# Shaping a nanobody to an archaeal RNA polymerase subunit

## The site and the starting interface

A surface that mixes flexible methionines with acidic side chains and lysines poses a chemical problem: a binder must cover the nonpolar atoms without stripping nearby charges of their water or partners. Here that surface belongs to DNA-directed RNA polymerase subunit K from a Candidatus Bathyarchaeota archaeon, and the binder is a nanobody. Nothing is measured here; all structures and effects on binding are computed predictions.

Target sequence: MALKKRISDNHVVIGPPHLTRYEYETLVAIRAIQIAYGAPAFLSKDELKMIDSSNPIQIAKMEISKKKVPLTICRYLPTGEYQLIPLAWLEVLDE

Starting nanobody: QVQLVESGGGSVQAGGSLRLSCAASGNTFKIYAMGWFRQGPGKEREGVASILKPVGLKYYTDSVKGRFTISQDNAKNTIYLQMNSLKPEDTAMYFCAGFFDKDYSNRSFEGDGYWGRGTQVTVSS

Predicted complex (target, then binder):
Amino acid sequence: MALKKRISDNHVVIGPPHLTRYEYETLVAIRAIQIAYGAPAFLSKDELKMIDSSNPIQIAKMEISKKKVPLTICRYLPTGEYQLIPLAWLEVLDE
Amino acid sequence: QVQLVESGGGSVQAGGSLRLSCAASGNTFKIYAMGWFRQGPGKEREGVASILKPVGLKYYTDSVKGRFTISQDNAKNTIYLQMNSLKPEDTAMYFCAGFFDKDYSNRSFEGDGYWGRGTQVTVSS
């Protein structure tokens, strides 16, 4: 887009203060693919024992619950303005 | 600082049931996962059951599926392990663990854990 303007704020301005269902499922999918292709999981040995560690989807879900994935959320307004939102600013809701 | 206190351990005969409780106290707002581990005589510590607190995702190791149920009290930082159809192989020291992120930054990918003192479960034939 020719006229994109970044919103530089210290809090969520665009959208709700939690991961939407679409954002959550997209983060899980992307991270699970990275793990399946050999990316290291950001979980300790004991944390890995709390899940099925042969399942990249479960690894991704646990990483997202601890808000420790190397991914950032980008949200747009219809005007083309956008905000880059770190995962730490967003709640992870049940289901 | 977080403290985890287990209760509910004891001795039962095979086929019996026990319910373990683990209450977390202190600065618990950053605990994102809690669960149960066990260590039998001469064995490495193994995961038994866990729950990811915001999502509610539950995990069970294969040897306890269908027999053990993990649950939580959302109003209090307490988890439970209902252990049914107990076998002598379930004899172990059971530990409650809570995992949280100590780092102020979202750029740290290492977690840290708090552990209870453990509660003994003994299942006799």
């Amino acid at each position: 887009m020719a006229l994109k303007k970044r919103i530089s704020d210290n809090h969520v301005v665009i959208g709700p203060p939690h991961l939407t269902r679409y954002e959550y499922e997209t983060l899980v999918a992307i991270r699970a693919i990275q793990i399946a292709y050999g990316a290291p999981a950001f979980l300790s040995k004991d944390e890995l024992k709390m899940i099925d560690s042969s399942n990249p989807i479960q690894i991704a879900k646990m990483e997202i619950s601890k808000k420790k994935v190397p991914l950032t959320i980008c949200r747009y307004l219809p005007t083309g303005e956008y905000q880059l939102i770190p995962l730490a600013w967003l709640e992870v809701l049940d289901e | 600082q977080v403290q985890l206190v287990e209760s509910g351990g004891g001795s039962v005969q095979a086929g019996g049931s026990l319910r373990l409780s683990c209450a977390a106290s202190g600065n618990t707002f950053k605990i994102y996962a809690m669960g149960w581990f066990r260590q039998g005589p001469g064995k490495e510590r193994e995961g038994v059951a866990s729950i990811l607190k915001p999502v509610g995702l539950k995990y069970y190791t294969d040897s306890v599926k269908g027999r053990f149920t993990i649950s939580q009290d959302n109003a209090k930082n307490t988890i439970y392990l209902q252990m049914n159809s107990l076998k002598p192989e379930d004899t172990a020291m059971y530990f409650c663990a809570g995992f949280f992120d100590k780092d102020y930054s979202n750029r740290s990918f290492e977690g840290d854990g708090y552990w209870g003192r453990g509660t003994q479960v003994t299942v006799s034939s």

Numbering runs sequentially along each chain, not by an antibody scheme. Initially, binder F37, S50, Y59 and F99 surround target M50. Binder Y32 hydrogen-bonds to target E47 and lies against M62, S65 and K66. Salt bridges join binder R45 to target D46 and binder D101 to target K68. Each design is made from, and compared with, the best so far, called the incumbent.

## CDR3 and the methionine patch

The first design, N106D in CDR3, is expected to leave binding about the same. Neither side chain has a steady target partner, so the added charge apparently goes unused. Binder F109 loses contact with target K68, and the starting design stays.

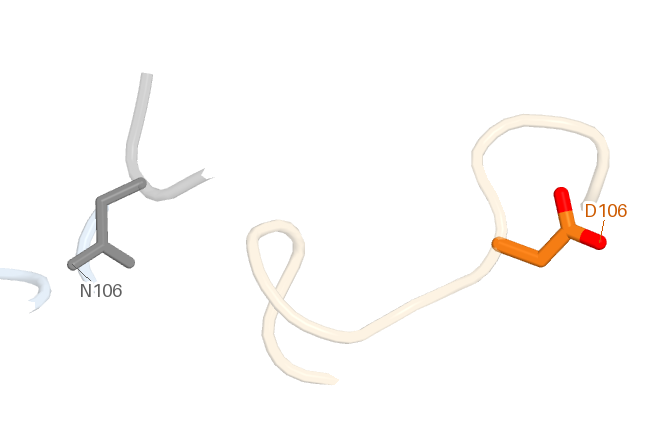
N106D, with the old binder overlaid on the new pose, the old side chain gray and the new orange; target residues, blue in close-ups, are too distant to draw. These views use one predicted model apiece and draw its polar contacts as dashes; a bond that most other predictions lack is treated as absent in the text.

L52I in CDR2 is expected to help and becomes the incumbent. Leucine touches target K61 and M62, whereas isoleucine touches I51 and M62, suggesting that branching nearer the backbone suits this nonpolar patch. Binder A33 also gains contact with target M50, and binder K53 a backbone hydrogen bond to target S65. Binder P54 reaches target L93 but loses its backbone bond with D94.

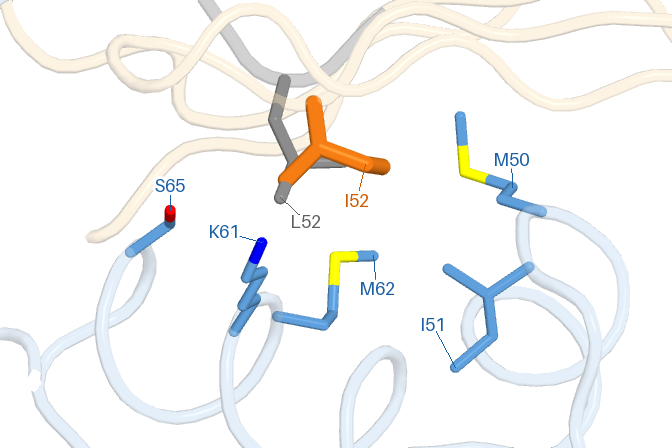
L52I beside target M50, I51, K61, M62 and S65.

For D101I in CDR3, little change is expected, and it is not kept. In this incumbent the aspartate only grazes target K66 and K68, while isoleucine rests against K67. With the initial salt bridge already absent, removing the charge may cost little.

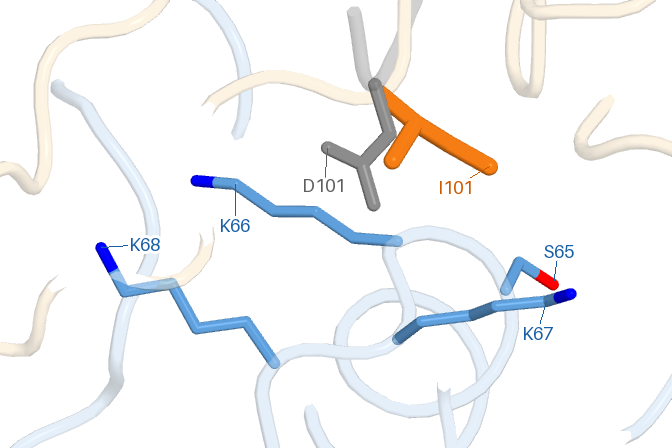
D101I beside target S65, K66, K67 and K68.

A33N/P54I/F109W is expected to hurt greatly. In the incumbent, binder A33 meets target M50 and M62, binder P54 lies along target V92 to D94, and binder F109 touches target F42 and bonds through the backbone to K66. The variant cannot be placed reliably, so its contacts are unknown. A polar amide against the methionines is one possible cause, but no mutation is isolated.

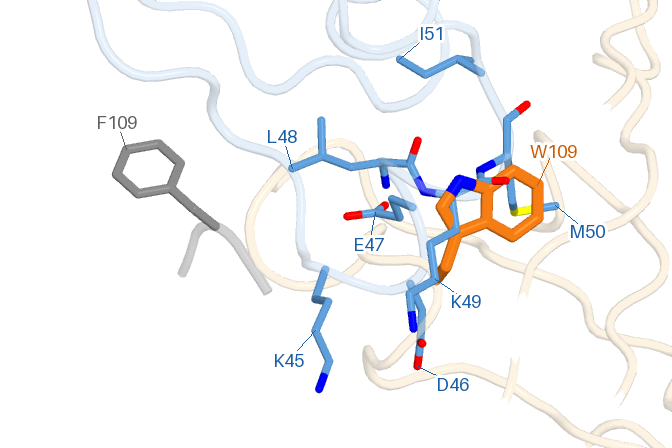
F109W, overlaid on the earlier design's pose, with target residues K45 to I51.

F100E/D101E/N106D is expected to make no real difference, leaving the incumbent in place. The longer E101 leans on target K68, but E100 and D106 find no steady partner. Binder Y104 trades contact with target K67 for a backbone bond with K68, while binder K30 approaches that same positive charge. Gains and costs may cancel.

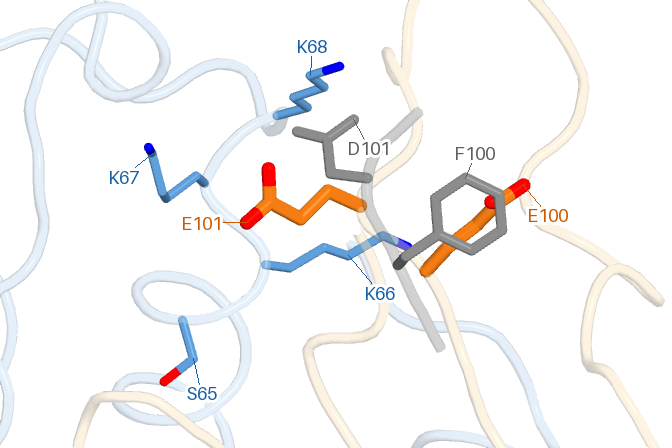
D101E and F100E with target S65, K66, K67 and K68.

## The central contacts and their rim

Y32F/S50R is expected to hurt severely, and no dependable binding arrangement emerges. Two binder hydroxyls disappear, from Y32, which bonds to target E47, and from S50, which bonds to the backbone of target M50. Losing these bonds, or crowding the methionine with arginine, could explain the result.

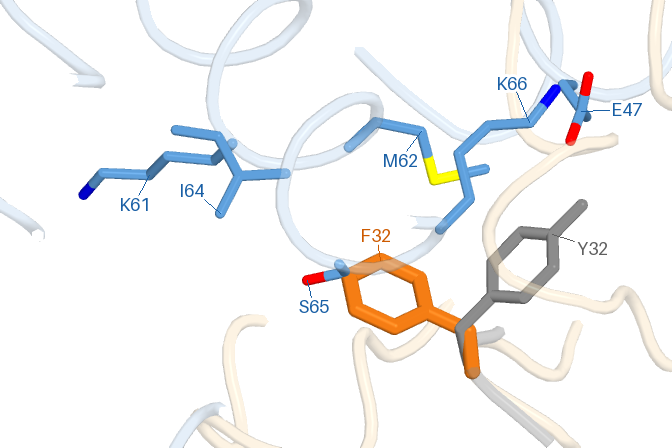
Y32F, overlaid on the earlier design's pose, near target E47, M62, S65 and K66.

Y104R in CDR3 is expected to be neutral and is not retained. Tyrosine lies against target K67 and A88, whereas arginine merely brushes A88. The ring therefore seems to contribute little in this incumbent.

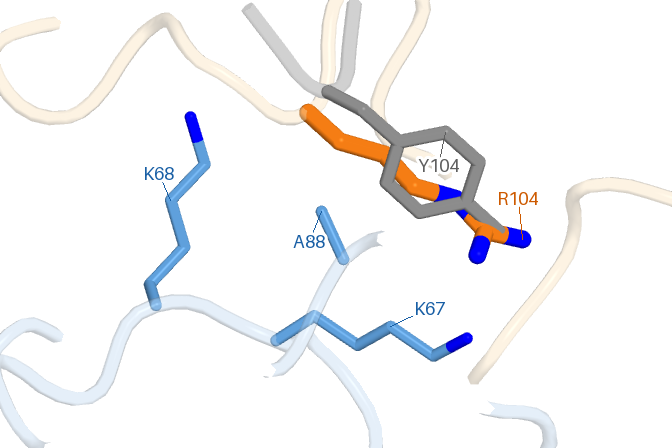
Y104R beside target K67, K68 and A88.

Together, Y32Q/N106S/G111I are expected to hurt a great deal, leaving the binder's position uncertain. Binder N106 and G111 only skim the target beforehand, while Y32 engages target E47, M62, S65 and K66. Glutamine can hydrogen-bond but lacks the ring's broad face. That loss is a plausible cause, although replacing glycine could also strain CDR3.

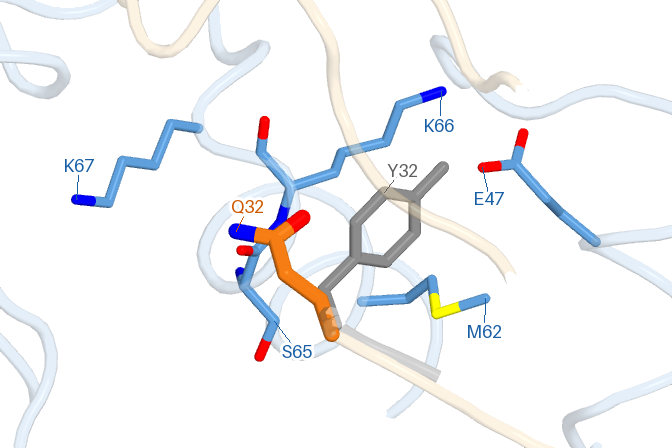
Y32Q, overlaid on the earlier design's pose, near target E47, M62, S65 and K66.

Y59W/Y104A/R107L is expected to hurt. In CDR2, W59 keeps the tyrosine's contacts with target M50, I51 and D52 and adds K49. Binder A104 loses target K67 and scarcely reaches A88, while position 107 remains marginal. Binder A33 also loses target M50, and binder R45 its backbone bond to target K49. The larger ring may unsettle the centre, though the CDR3 mutations could share the blame.

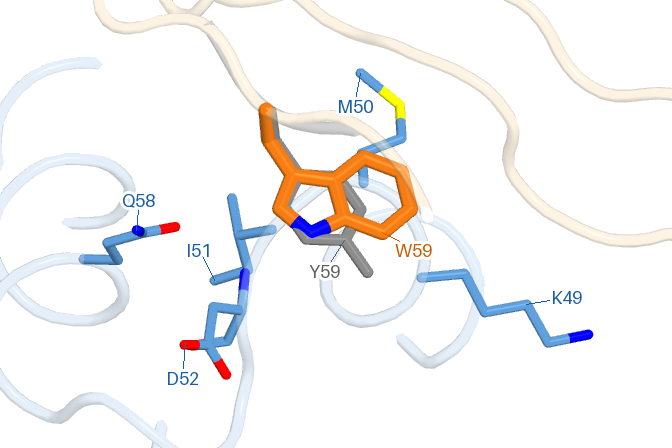
Y59W beside target K49, M50, I51, D52 and Q58.

The design Y32A/I52L/F99L is expected to hurt badly and yields no trustworthy complex. It removes the tyrosine's ring and hydrogen bond, reverses the favorable isoleucine mutation, and shrinks the side chain covering target D46, E47 and M50. All three could loosen the fit around the methionines.

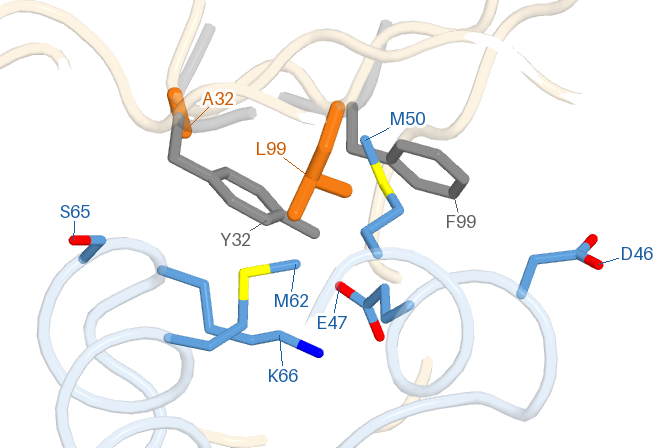
F99L and Y32A, overlaid on the earlier design's pose, with target D46, E47, M50 and M62.

## The target's C-terminal tail and the CDR1 face

P54N/K102A is expected to help, and both mutations join L52I in the incumbent. Proline rests against target V92 to D94 but cannot donate hydrogen bonds. Asparagine bonds to target D94 and the V92 backbone, and its main chain pairs with that of E95. Binder V55 gains contact with target K61 and S65. Binder position 102 goes from no steady contact to a glancing one with target K68, so the new bonds are the likelier explanation, though not an isolated one.

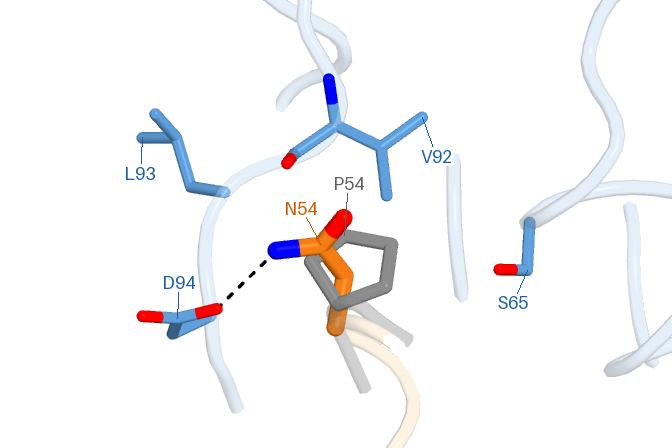
P54N beside target S65, V92, L93 and D94.

Y32R/A33I/Y104Q is expected to hurt sharply, with no reliable placement of the binder. It replaces the tyrosine bonded to target E47, enlarges the alanine against target M50, and removes a ring that now touches target K68, V69 and P70. Arginine could in principle pair with E47, but charge evidently does not suffice in this combination.

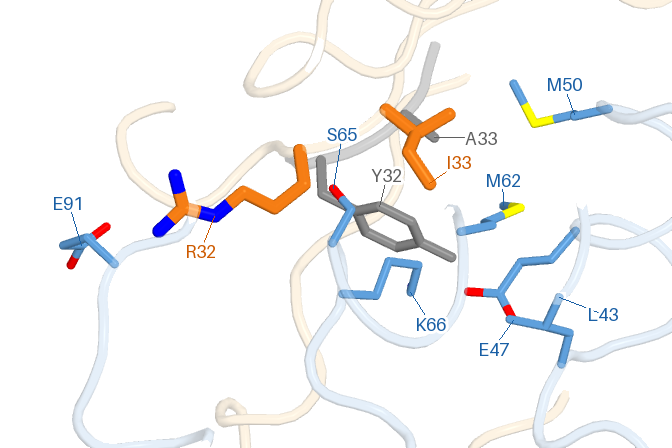
Y32R and A33I with target E47, M50, M62, S65 and K66.

## The lysine stretch and neighbouring loops

F29S/D101I/E110D is expected to help and is carried forward. Binder position 101 shifts from target K68 to K66, where isoleucine may suit the lysine's hydrocarbon stem. Yet D101I alone is neutral in an earlier background, neither S29 nor D110 has a steady partner, and binder I52 and V55 lose some contacts. The contacts do not explain this gain.

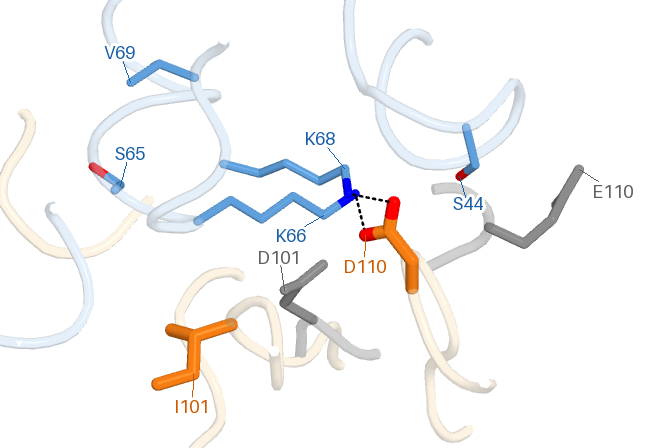
D101I and E110D with target S44, S65, K66, K68 and V69.

K30R/F100E/G111D is also expected to help, giving a new incumbent. Binder position 30 still has no steady contact, position 100 still grazes target K66, and position 111 retains only a light touch on target S44. Added negative charge might complement the target's lysines at a distance, but the earlier acidic design containing F100E is neutral, so the cause remains unclear.

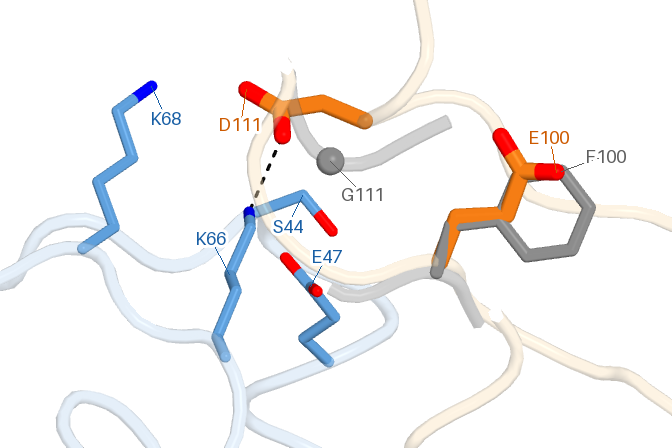
G111D and F100E with target S44, E47, K66 and K68.

I101E/A102Q/Y104W is expected to hurt. Binder Q102 preserves the alanine's backbone bond with target K66 and adds a hydrogen bond to K68. However, binder position 101 moves from target K66 to K67, and W104 loses the tyrosine's bond to the target K67 backbone and its contact with A88. These losses may outweigh the added bond.

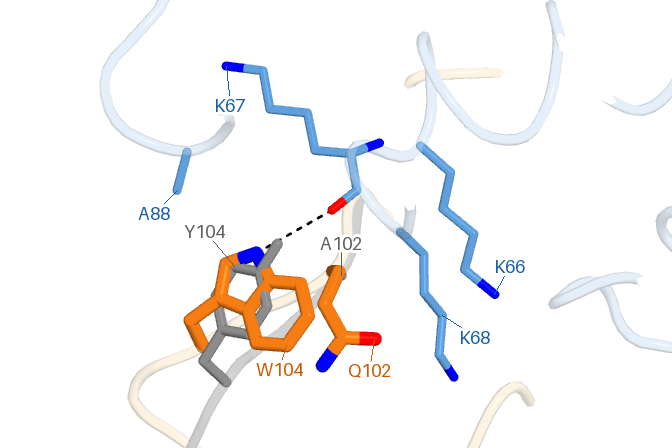
Y104W and A102Q beside target K66, K67, K68 and A88.

With N54P/A102D/D111E, the mutations are expected to hurt, and the incumbent stands. Binder D102 gains a salt bridge with target K68, while E111 has no steady partner. Proline forms a backbone bond with target D94 but forfeits the asparagine's network, and binder K53 and Y104 lose their bonds to target S65 and K67. This agrees with a preference for asparagine at 54, without proving it.

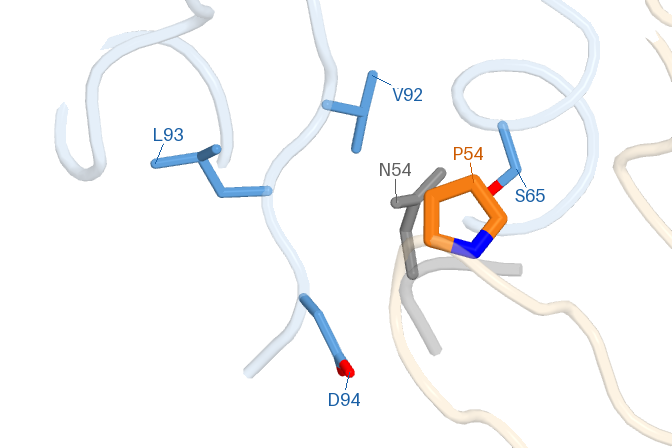
N54P beside target S65, V92, L93 and D94.

## The interface as a whole

The best design carries F29S/K30R/L52I/P54N/F100E/D101I/K102A/E110D/G111D and is predicted to bind far better than the start.

Final nanobody: QVQLVESGGGSVQAGGSLRLSCAASGNTSRIYAMGWFRQGPGKEREGVASIIKNVGLKYYTDSVKGRFTISQDNAKNTIYLQMNSLKPEDTAMYFCAGFEIADYSNRSFDDDGYWGRGTQVTVSS

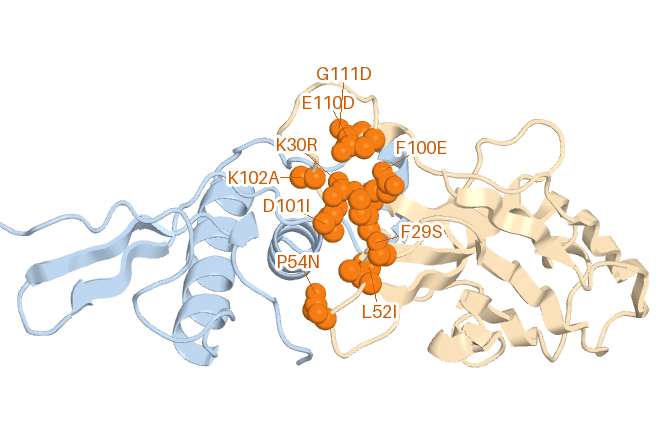
The final complex, with the target pale blue, the binder pale orange and side chains that differ from the start as orange spheres.

The predictions favor a close, largely nonpolar fit around the target's methionines. Aromatic binder residues F37, Y59 and F99 and small A33 and S50 enclose target M50, while binder Y32 and I52 cover target M62. Isoleucine at 52 is the only gain shown by a lone mutation. Binder Y32 also bonds to target E47, and framework R45 and W115 hold target D46.

At the edges, the predictions favor a hydrogen-bonding asparagine at binder position 54 for the target's tail. Along target K66 to K68, the best design uses binder I101, A102 and Y104 for packing and backbone bonds, with acidic residues nearby, although 101 and 104 each tolerate a very different side chain.

They disfavor replacing Y32 or enlarging A33 or S50: every such design fares far worse, though always alongside other mutations. They also caution against pursuing an extra contact or salt bridge at the expense of existing hydrogen bonds.